# Mutating a minibinder against a cupin domain

The target is a cupin type-2 domain-containing protein from the Terrabacteria group.

Target sequence: MTSKTTPKAQMFSMKLPVLTQGRSDQVLAHTNMLQVRGKVYAQGGENTLHSHLRQDHGFFVIGGQATFHDEKDNVNVVGAFEGIVLPAGSYYWFQSTGNENLVMLRFSGKFDGDGEKTGDDRVDLDGNSFPGDHADNKPVSPVVVQGRFFGE

Starting binder sequence: MTEKEKLAKVLDDLGVHFYVALNFEGDLLASIMVDFTHTIVVTNGEIFVFNVASDTEELVAEYDPDSLSLAENTKIIAEALKEIVEEIREEAR

Predicted structure:
């Protein structure tokens, strides 16, 4: 335990790689209750259906276009300066459907229930552990455009 | 060079993708993408390594913005980051 008087503000900025293939993810800010990530998705870099049982996820699109799908294959198309919130326990996957990289901020808020947590947060439709690097989450090796970045 | 610039140079020399800033109180903040799986975050006296694929984190080092000078903390952070980046790269092989 550290002896701290007042928690300090955490500024963040982004400098995210431009991709020709795959997806990237960078933690920009982190507290015990909130995390901010920068995400870049090339077409073909999409994930697959999953849920976070103990986190709300919000996405805000900076550039490109995201198509979010639920477990019934309903869709929400989210373009620049639009956002979507996925409450804990909802099922979704998303894909880059524009002609350019999808660039988003992802905000996540953690549920702090009774303080004891068991089981994995990220699950498939059957409730089985489904981490982001699971083969069925379709990881594709990222390929960068050297020296090209979003932001900065 | 400022302490922000010194840390940025260390990170440039390591060949990692990063953002470095100072907060309003003059303390260092950094987010470092070592590879597509690992982010290092430097904030509030703590250095975390995140595995963004498995959504896990580990506190891997500490520094003391309340008791040490910015220059002393920058040195601690820079040395820790060199070791952490090397460990991540070795494990990725």
């Amino acid at each position: 335990m550290t002896s701290k008087t007042t928690p300090k503000a955490q500024m963040f900025s982004m400098k995210l790689p431009v991709l020709t293939q795959g997806r990237s993810d960078q933690v920009l800010a982190h507290t015990n209750m909130l995390q901010v990530r920068g995400k870049v998705y090339a077409q073909g870099g999409e994930n697959t259906l999953h849920s976070h049982l103990r986190q709300d996820h919000g996405f805000f699109v900076i550039g490109g276009q995201a198509t979010f799908h639920d477990e019934k294959d309903n869709v929400n198309v989210v373009g620049a300066f639009e956002g979507i919130v996925l409450p804990a326990g909802s099922y979704y996957w998303f894909q880059s459907t524009g002609n350019e990289n999808l660039v988003m901020l992802r905000f996540s808020g953690k549920f702090d229930g009774d303080g004891e947590k068991t089981g994995d947060d990220r699950v498939d439709l059957d409730g089985n552990s489904f981490p982001g690097d699971h083969a069925d989450n379709k990881p594709v090796s990222p390929v960068v455009v050297q020296g090209r970045f979003f932001g900065e | 060079m400022t302490e922000k610039e010194k840390l940025a140079k260390v990170l440039d020399d390591l060949g990692v993708h990063f953002y470095v800033a100072l907060n309003f109180e003059g303390d260092l903040l950094a987010s470092i993408m070592v590879d597509f799986t690992h982010t290092i975050v430097v904030t509030n006296g703590e250095i975390f390594v995140f595995n963004v694929a498995s959504d896990t984190e580990e506190l891997v080092a500490e520094y003391d913005p309340d008791s040490l000078s910015l220059a002393e903390n920058t040195k601690i952070i820079a040395e820790a980051l060199k070791e952490i980046v090397e460990e991540i790269r070795e494990e990725a092989r």

Every structure and binding outcome described here is a computational prediction, not a measurement.

## Step 1: F50->E

Binder F50, on strand 4, rests against V27 and H30 of a target strand. Replacing it with glutamate is predicted to impair binding severely, and the starting design remains the current lead. The mutant has no reliable docked position. A likely reason is that a charged carboxylate is a poor substitute for a ring covering a nonpolar valine.

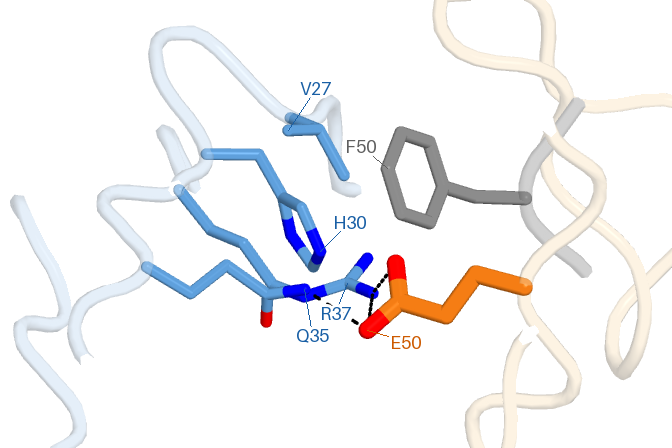
F50->E near target V27, H30, Q35 and R37, with the old side chain gray, the new one orange and target residues blue. Throughout, dashed lines are the polar contacts of just the one model drawn; the discussion ignores those that don't recur across predictions.

## Step 2: H17->R/Y19->F/F50->M

On binder strand 1, H17 hydrogen-bonds to the backbone of target K15 and touches F149, while Y19 lies against target F12 and S13. Binder F50 covers target V27 and H30. The triple mutant is a poorer predicted binder and is set aside. Its placement on the target is too uncertain to reveal which mutation is responsible.

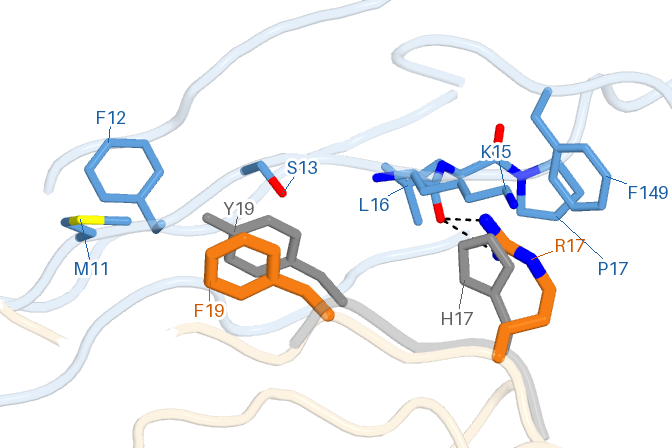
H17->R and Y19->F beside target M11 to P17 and F149.

## Step 3: L29->N

Binder L29, on strand 2, contacts Q10 and M11 in the target's N-terminal loop. With asparagine here the modelled interface improves greatly, and this design becomes the current lead.

N29 keeps the contact with target Q10 and forms a hydrogen bond to the M11 backbone. Binder Y19 and A21 now also reach target M11, and binder S31 meets target L28. Asparagine is close to leucine in size, but its amide can pair with an exposed peptide group, which probably helps settle the loop against the binder.

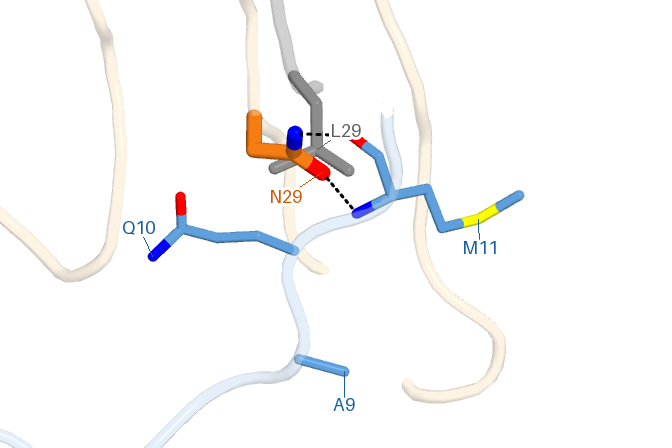
L29->N beside target A9, Q10 and M11.

## Step 4: A21->P

Binder A21, on strand 1, touches target M11. Proline is predicted to be harmful, so alanine stays. P21 makes no lasting target contact, binder Y19 loses M11, and binder D27 and D66 lose their salt bridges to target K8. Proline lacks a backbone NH and fits strands poorly, so it may distort the surface that holds the target loop.

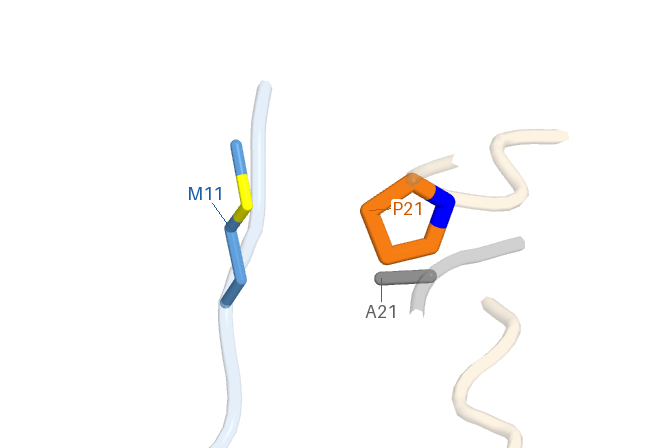
A21->P beside target M11.

## Step 5: T43->A

In the current lead, T43 on binder strand 3 touches target Q10 and hydrogen-bonds to it. The mutation to alanine is a predicted gain and is carried forward.

A43 still touches target Q10, although the hydrogen bond is gone, as is the salt bridge from binder D66 to target K8. The contacts alone do not explain the gain. Perhaps the smaller side chain gives Q10 more room.

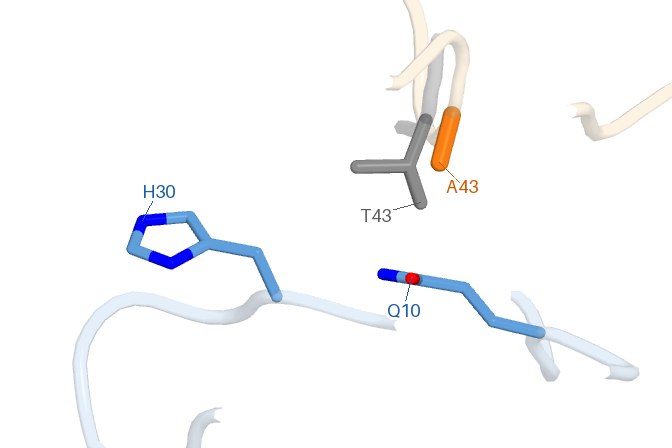
T43->A near target Q10 and H30.

## Step 6: Y19->R/N23->A/D66->L

Binder Y19 lies along target M11, F12 and S13, and binder N23 hydrogen-bonds to the backbone of target A9. D66, in a binder loop, touches target T5 and hydrogen-bonds to T6. Together, the mutations cause a large predicted loss, and the current lead stands.

R19 shifts to target K15 and the G151 backbone, A23 loses its hold, and L66 keeps only T5. Binder E25 and D27 also lose their salt bridges to target K8. The grip on the N-terminal loop seems to loosen in several places, though no single mutation can be blamed.

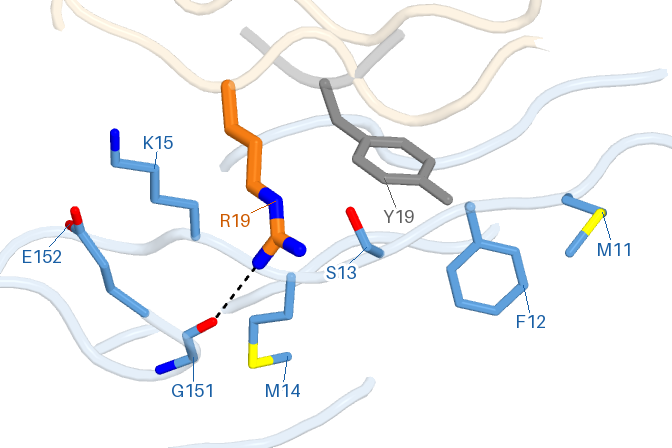
Y19->R near target M11 to K15, G151 and E152.

## Step 7: Y19->V/I32->H/V52->R

Binder Y19 contacts target M11 to S13, I32 on binder strand 2 only grazes target Q26, and V52 in a binder loop sits against target D25 and R37. This combination is a much poorer predicted binder and is dropped. No dependable arrangement of the complex emerges. Losing the tyrosine ring or placing a positive charge near target R37 could each contribute.

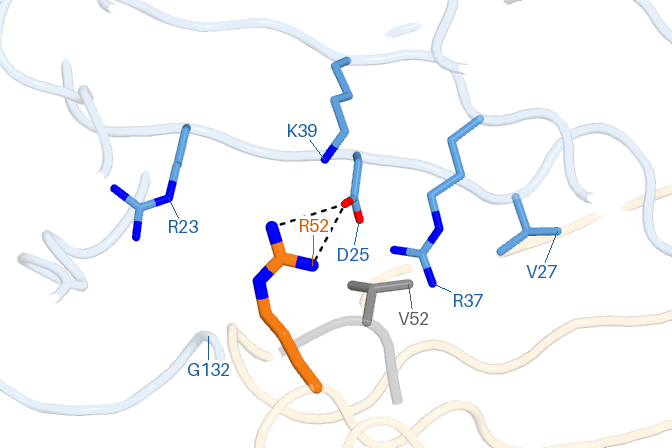
V52->R among target R23, D25, V27, R37, K39 and G132.

## Step 8: A92->S

Binder A92, on helix 2, has no persistent contact with the target. Serine is predicted to be harmless but offers no advantage, so it is not adopted. S92 also stays clear of the target, which probably explains the tolerance. Elsewhere, the side chain of binder A53 slips away from target D133 at no evident cost.

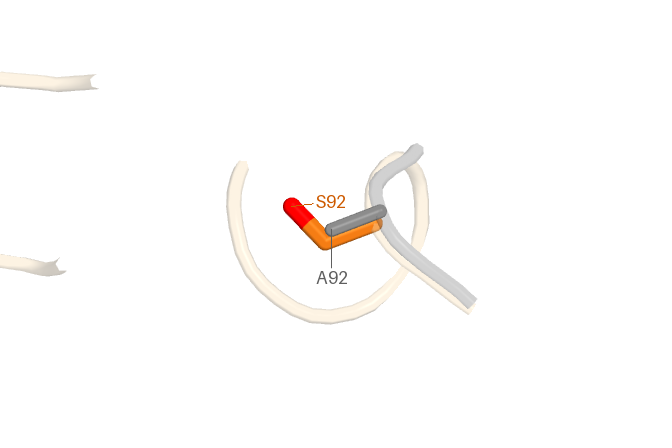
A92->S, with no target residue close enough to be drawn.

## Step 9: Y19->L/N23->Y/A43->V

Binder Y19 meets target M11 to S13, binder N23 bonds to the target A9 backbone, and binder A43 touches target Q10. When all three change, the modelled interface deteriorates sharply, and the variant is discarded.

V43 still reaches target Q10, but neither L19 nor Y23 keeps a stable contact. Binder H17 lets go of target K15 and F149. New contacts from binder F18 to target P17 and from binder S31 to target Q26 do not compensate. Strand 1 appears to lose much of its hold, although the three effects cannot be separated.

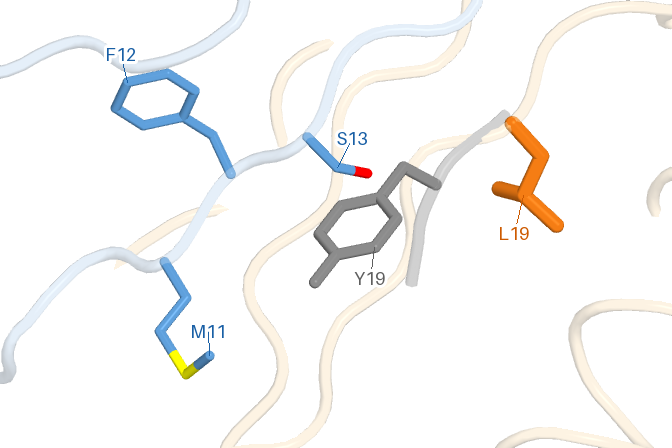
Y19->L beside target M11, F12 and S13.

## Step 10: L22->I/D27->W/S54->K

Binder L22 brushes target M11, D27 on binder strand 2 forms a salt bridge with target K8, and S54 in a binder loop lies at the edge of target P131 and D133. Predicted binding is essentially unchanged, and the current lead is retained.

I22 remains marginal, W27 lies against target K8 without the charge pairing, and K54 gains a salt bridge to target D133. Some binder contacts with target T5 and T6 are lost or rearranged. Gains and losses may cancel, or these positions may simply be permissive.

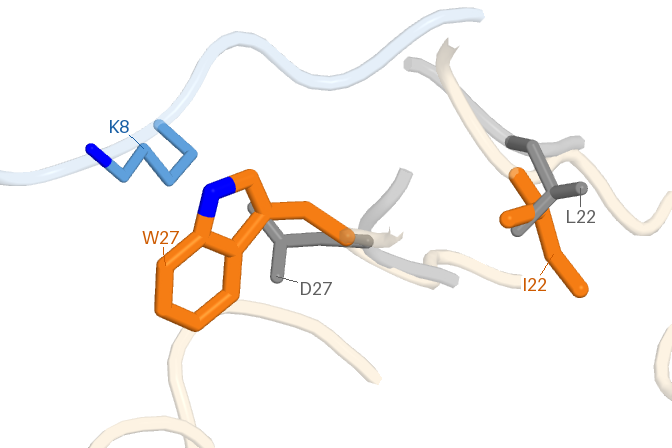
D27->W and L22->I, with target K8.

## Step 11: E25->D

E25, in a binder loop, forms a salt bridge with target K8. Shortening it to aspartate is predicted to be neutral, so glutamate stays. D25 touches target K8 and hydrogen-bonds to the A9 backbone, while binder N23, F24 and F36 pick up contacts with target M11, A9 and P17, respectively. These apparently make up for the lost salt bridge and no more.

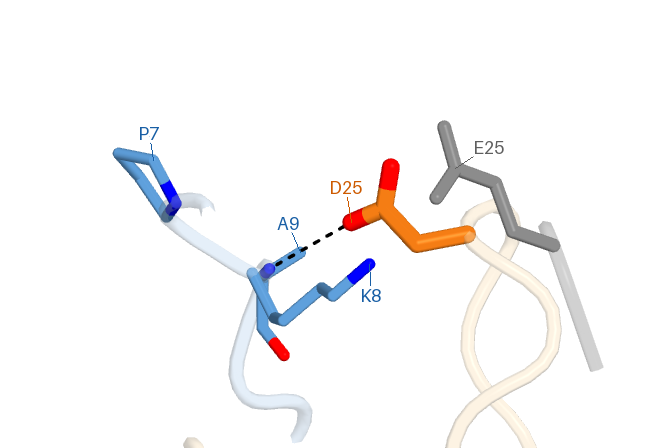
E25->D beside target P7, K8 and A9.

## Step 12: F50->E/V52->K/D66->Q

Binder F50 covers target V27 and H30, binder V52 contacts target D25 and R37, and binder D66 engages target T5 and T6. The set is predicted to be very harmful and is not kept.

E50 forms a salt bridge with target R37, and K52 forms one with target D25. However, position 50 no longer covers V27 and H30, Q66 loses the bonds to T6, and binder N29 leaves target Q10. Since F50->E alone was very costly in step 1, it is a likely contributor. Exposed charge pairs often repay little of the cost of lost nonpolar packing.

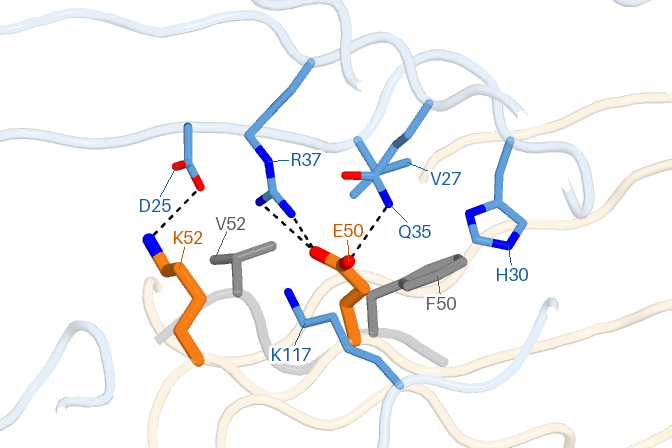
V52->K and F50->E near target D25, V27, H30, Q35, R37 and K117.

## Step 13: H17->N/T39->S/A53->D

Binder H17 bonds to the target K15 backbone and touches K15 and F149. T39, on binder strand 3, touches target V27 and bonds to its backbone. A53, in a binder loop, pairs backbone to backbone with target G132 and D133 and also rests against D133. The mutations are predicted to improve binding, and all three enter the current lead.

Each new residue preserves its predecessor's hydrogen bonds. N17 still touches target F149 and S39 still touches V27, but the packing against K15 and D133 is gone. Binder S31 also loses its bonds to target Q26 and V27. The contacts offer no clear explanation, though smaller polar side chains at 17 and 39 may make the same bonds with less crowding.

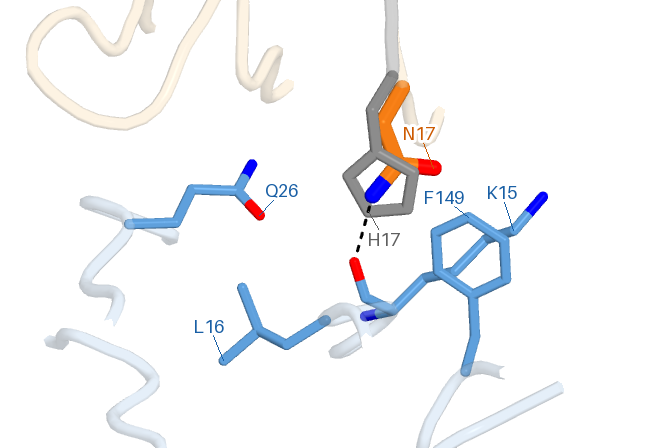
H17->N near target K15, L16, Q26 and F149.

## Step 14: D53->A

Binder D53 pairs through its backbone with target G132 and D133. Restoring alanine makes no appreciable difference to predicted binding, so the current lead keeps aspartate. A53 makes the same bonds and regains its packing against D133, while binder F36 loses target L19. The backbone seems to do the work here, which suggests that the gain in step 13 comes from H17->N, T39->S or both.

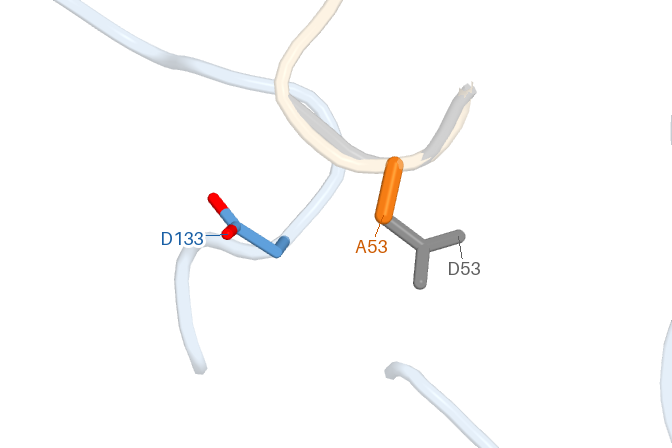
D53->A beside target D133.

## Step 15: D64->S

D64 sits in a binder loop without lasting contact with the target. Serine is predicted to impair binding and is not carried forward.

S64 does not engage the target either. Binder Y19, D27 and N44 lose contacts with target M11, K8 and T5, respectively, while binder N17 gains one with target Q26 and binder N23 one with M11. The effect is presumably indirect: aspartate may shape the loop bearing binder P65 and D66, which meet the target's N-terminus.

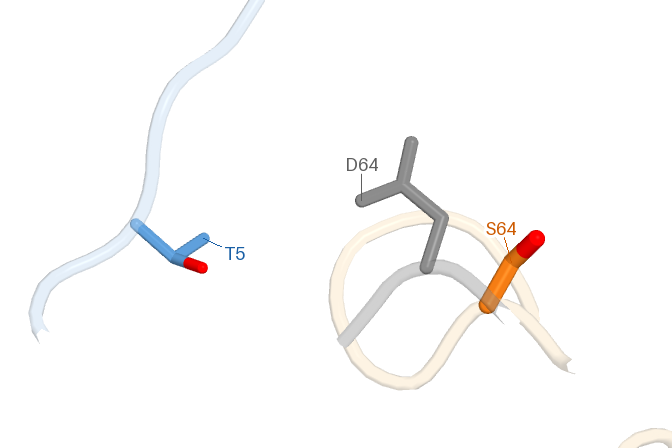
D64->S near target T5.

## Step 16: Y19->G

Binder Y19 spans target M11, F12 and S13. Removing its side chain yields a poorer predicted binder, so tyrosine stays.

G19 makes backbone hydrogen bonds with target K15 and Q26, and binder N23 gains contacts with target M11. Meanwhile, binder A21 loses M11, N29 loses its bond to the M11 backbone, and D27 loses its salt bridge to target K8. This isolated mutation suggests that tyrosine helps position the target loop, consistent with the predicted losses in every earlier variant that replaced it.

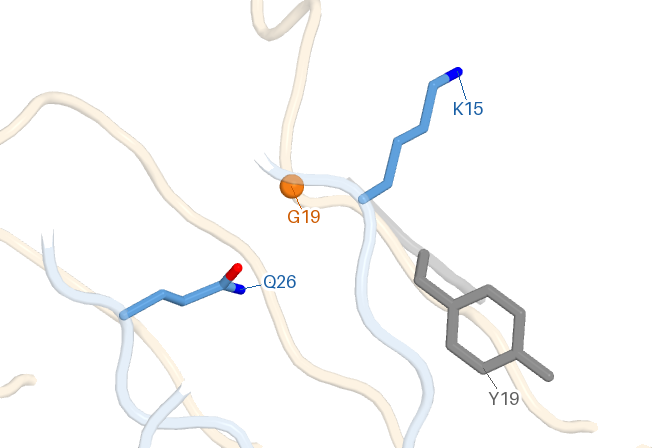
Y19->G near target K15 and Q26, with the old binder laid onto the new pose.

## The resulting design

The best design is the one from step 13, carrying H17->N/L29->N/T39->S/T43->A/A53->D. It is a far better predicted binder than the starting design, and its interface is modelled with confidence.

Final binder sequence: MTEKEKLAKVLDDLGVNFYVALNFEGDLNASIMVDFTHSIVVANGEIFVFNVDSDTEELVAEYDPDSLSLAENTKIIAEALKEIVEEIREEAR

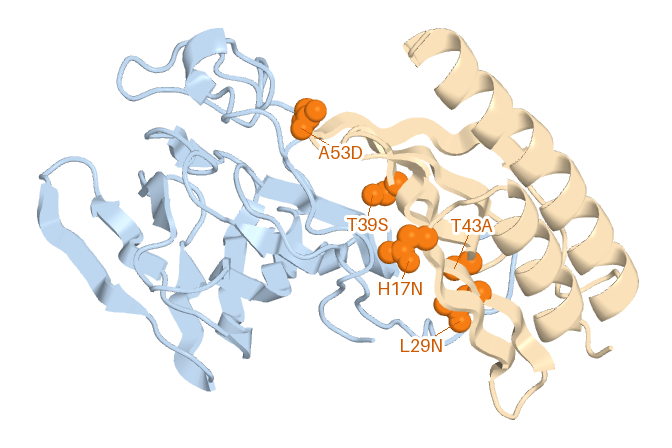
The final complex, with the target pale blue, the binder pale orange and side chains that differ from the start as orange spheres.

## What this target wants from a binder

The predictions favor a binder sheet that holds the target's N-terminal loop. They prefer asparagine at binder position 29 to bond with the target M11 backbone, tyrosine at 19 along target M11 to S13, and small alanines at 21 and 43. Aspartate at 64 appears to help indirectly.

Along the target's strands, the models favor phenylalanine at binder position 50 over target V27 and H30. Small hydrogen-bonding residues at 17 and 39, facing the target K15 and V27 backbones, are favored as a pair. Binder F36, against target L19, S24, P142 and V144, and V52, against target D25 and R37, also form part of the modelled interface, but neither was mutated alone. Binder position 53 accepts alanine or aspartate, and individual salt bridges to target K8 appear replaceable.

The predictions argue against proline at binder position 21, replacing Y19, and exchanging the ring at 50 for a negative charge, even when that charge can find a partner.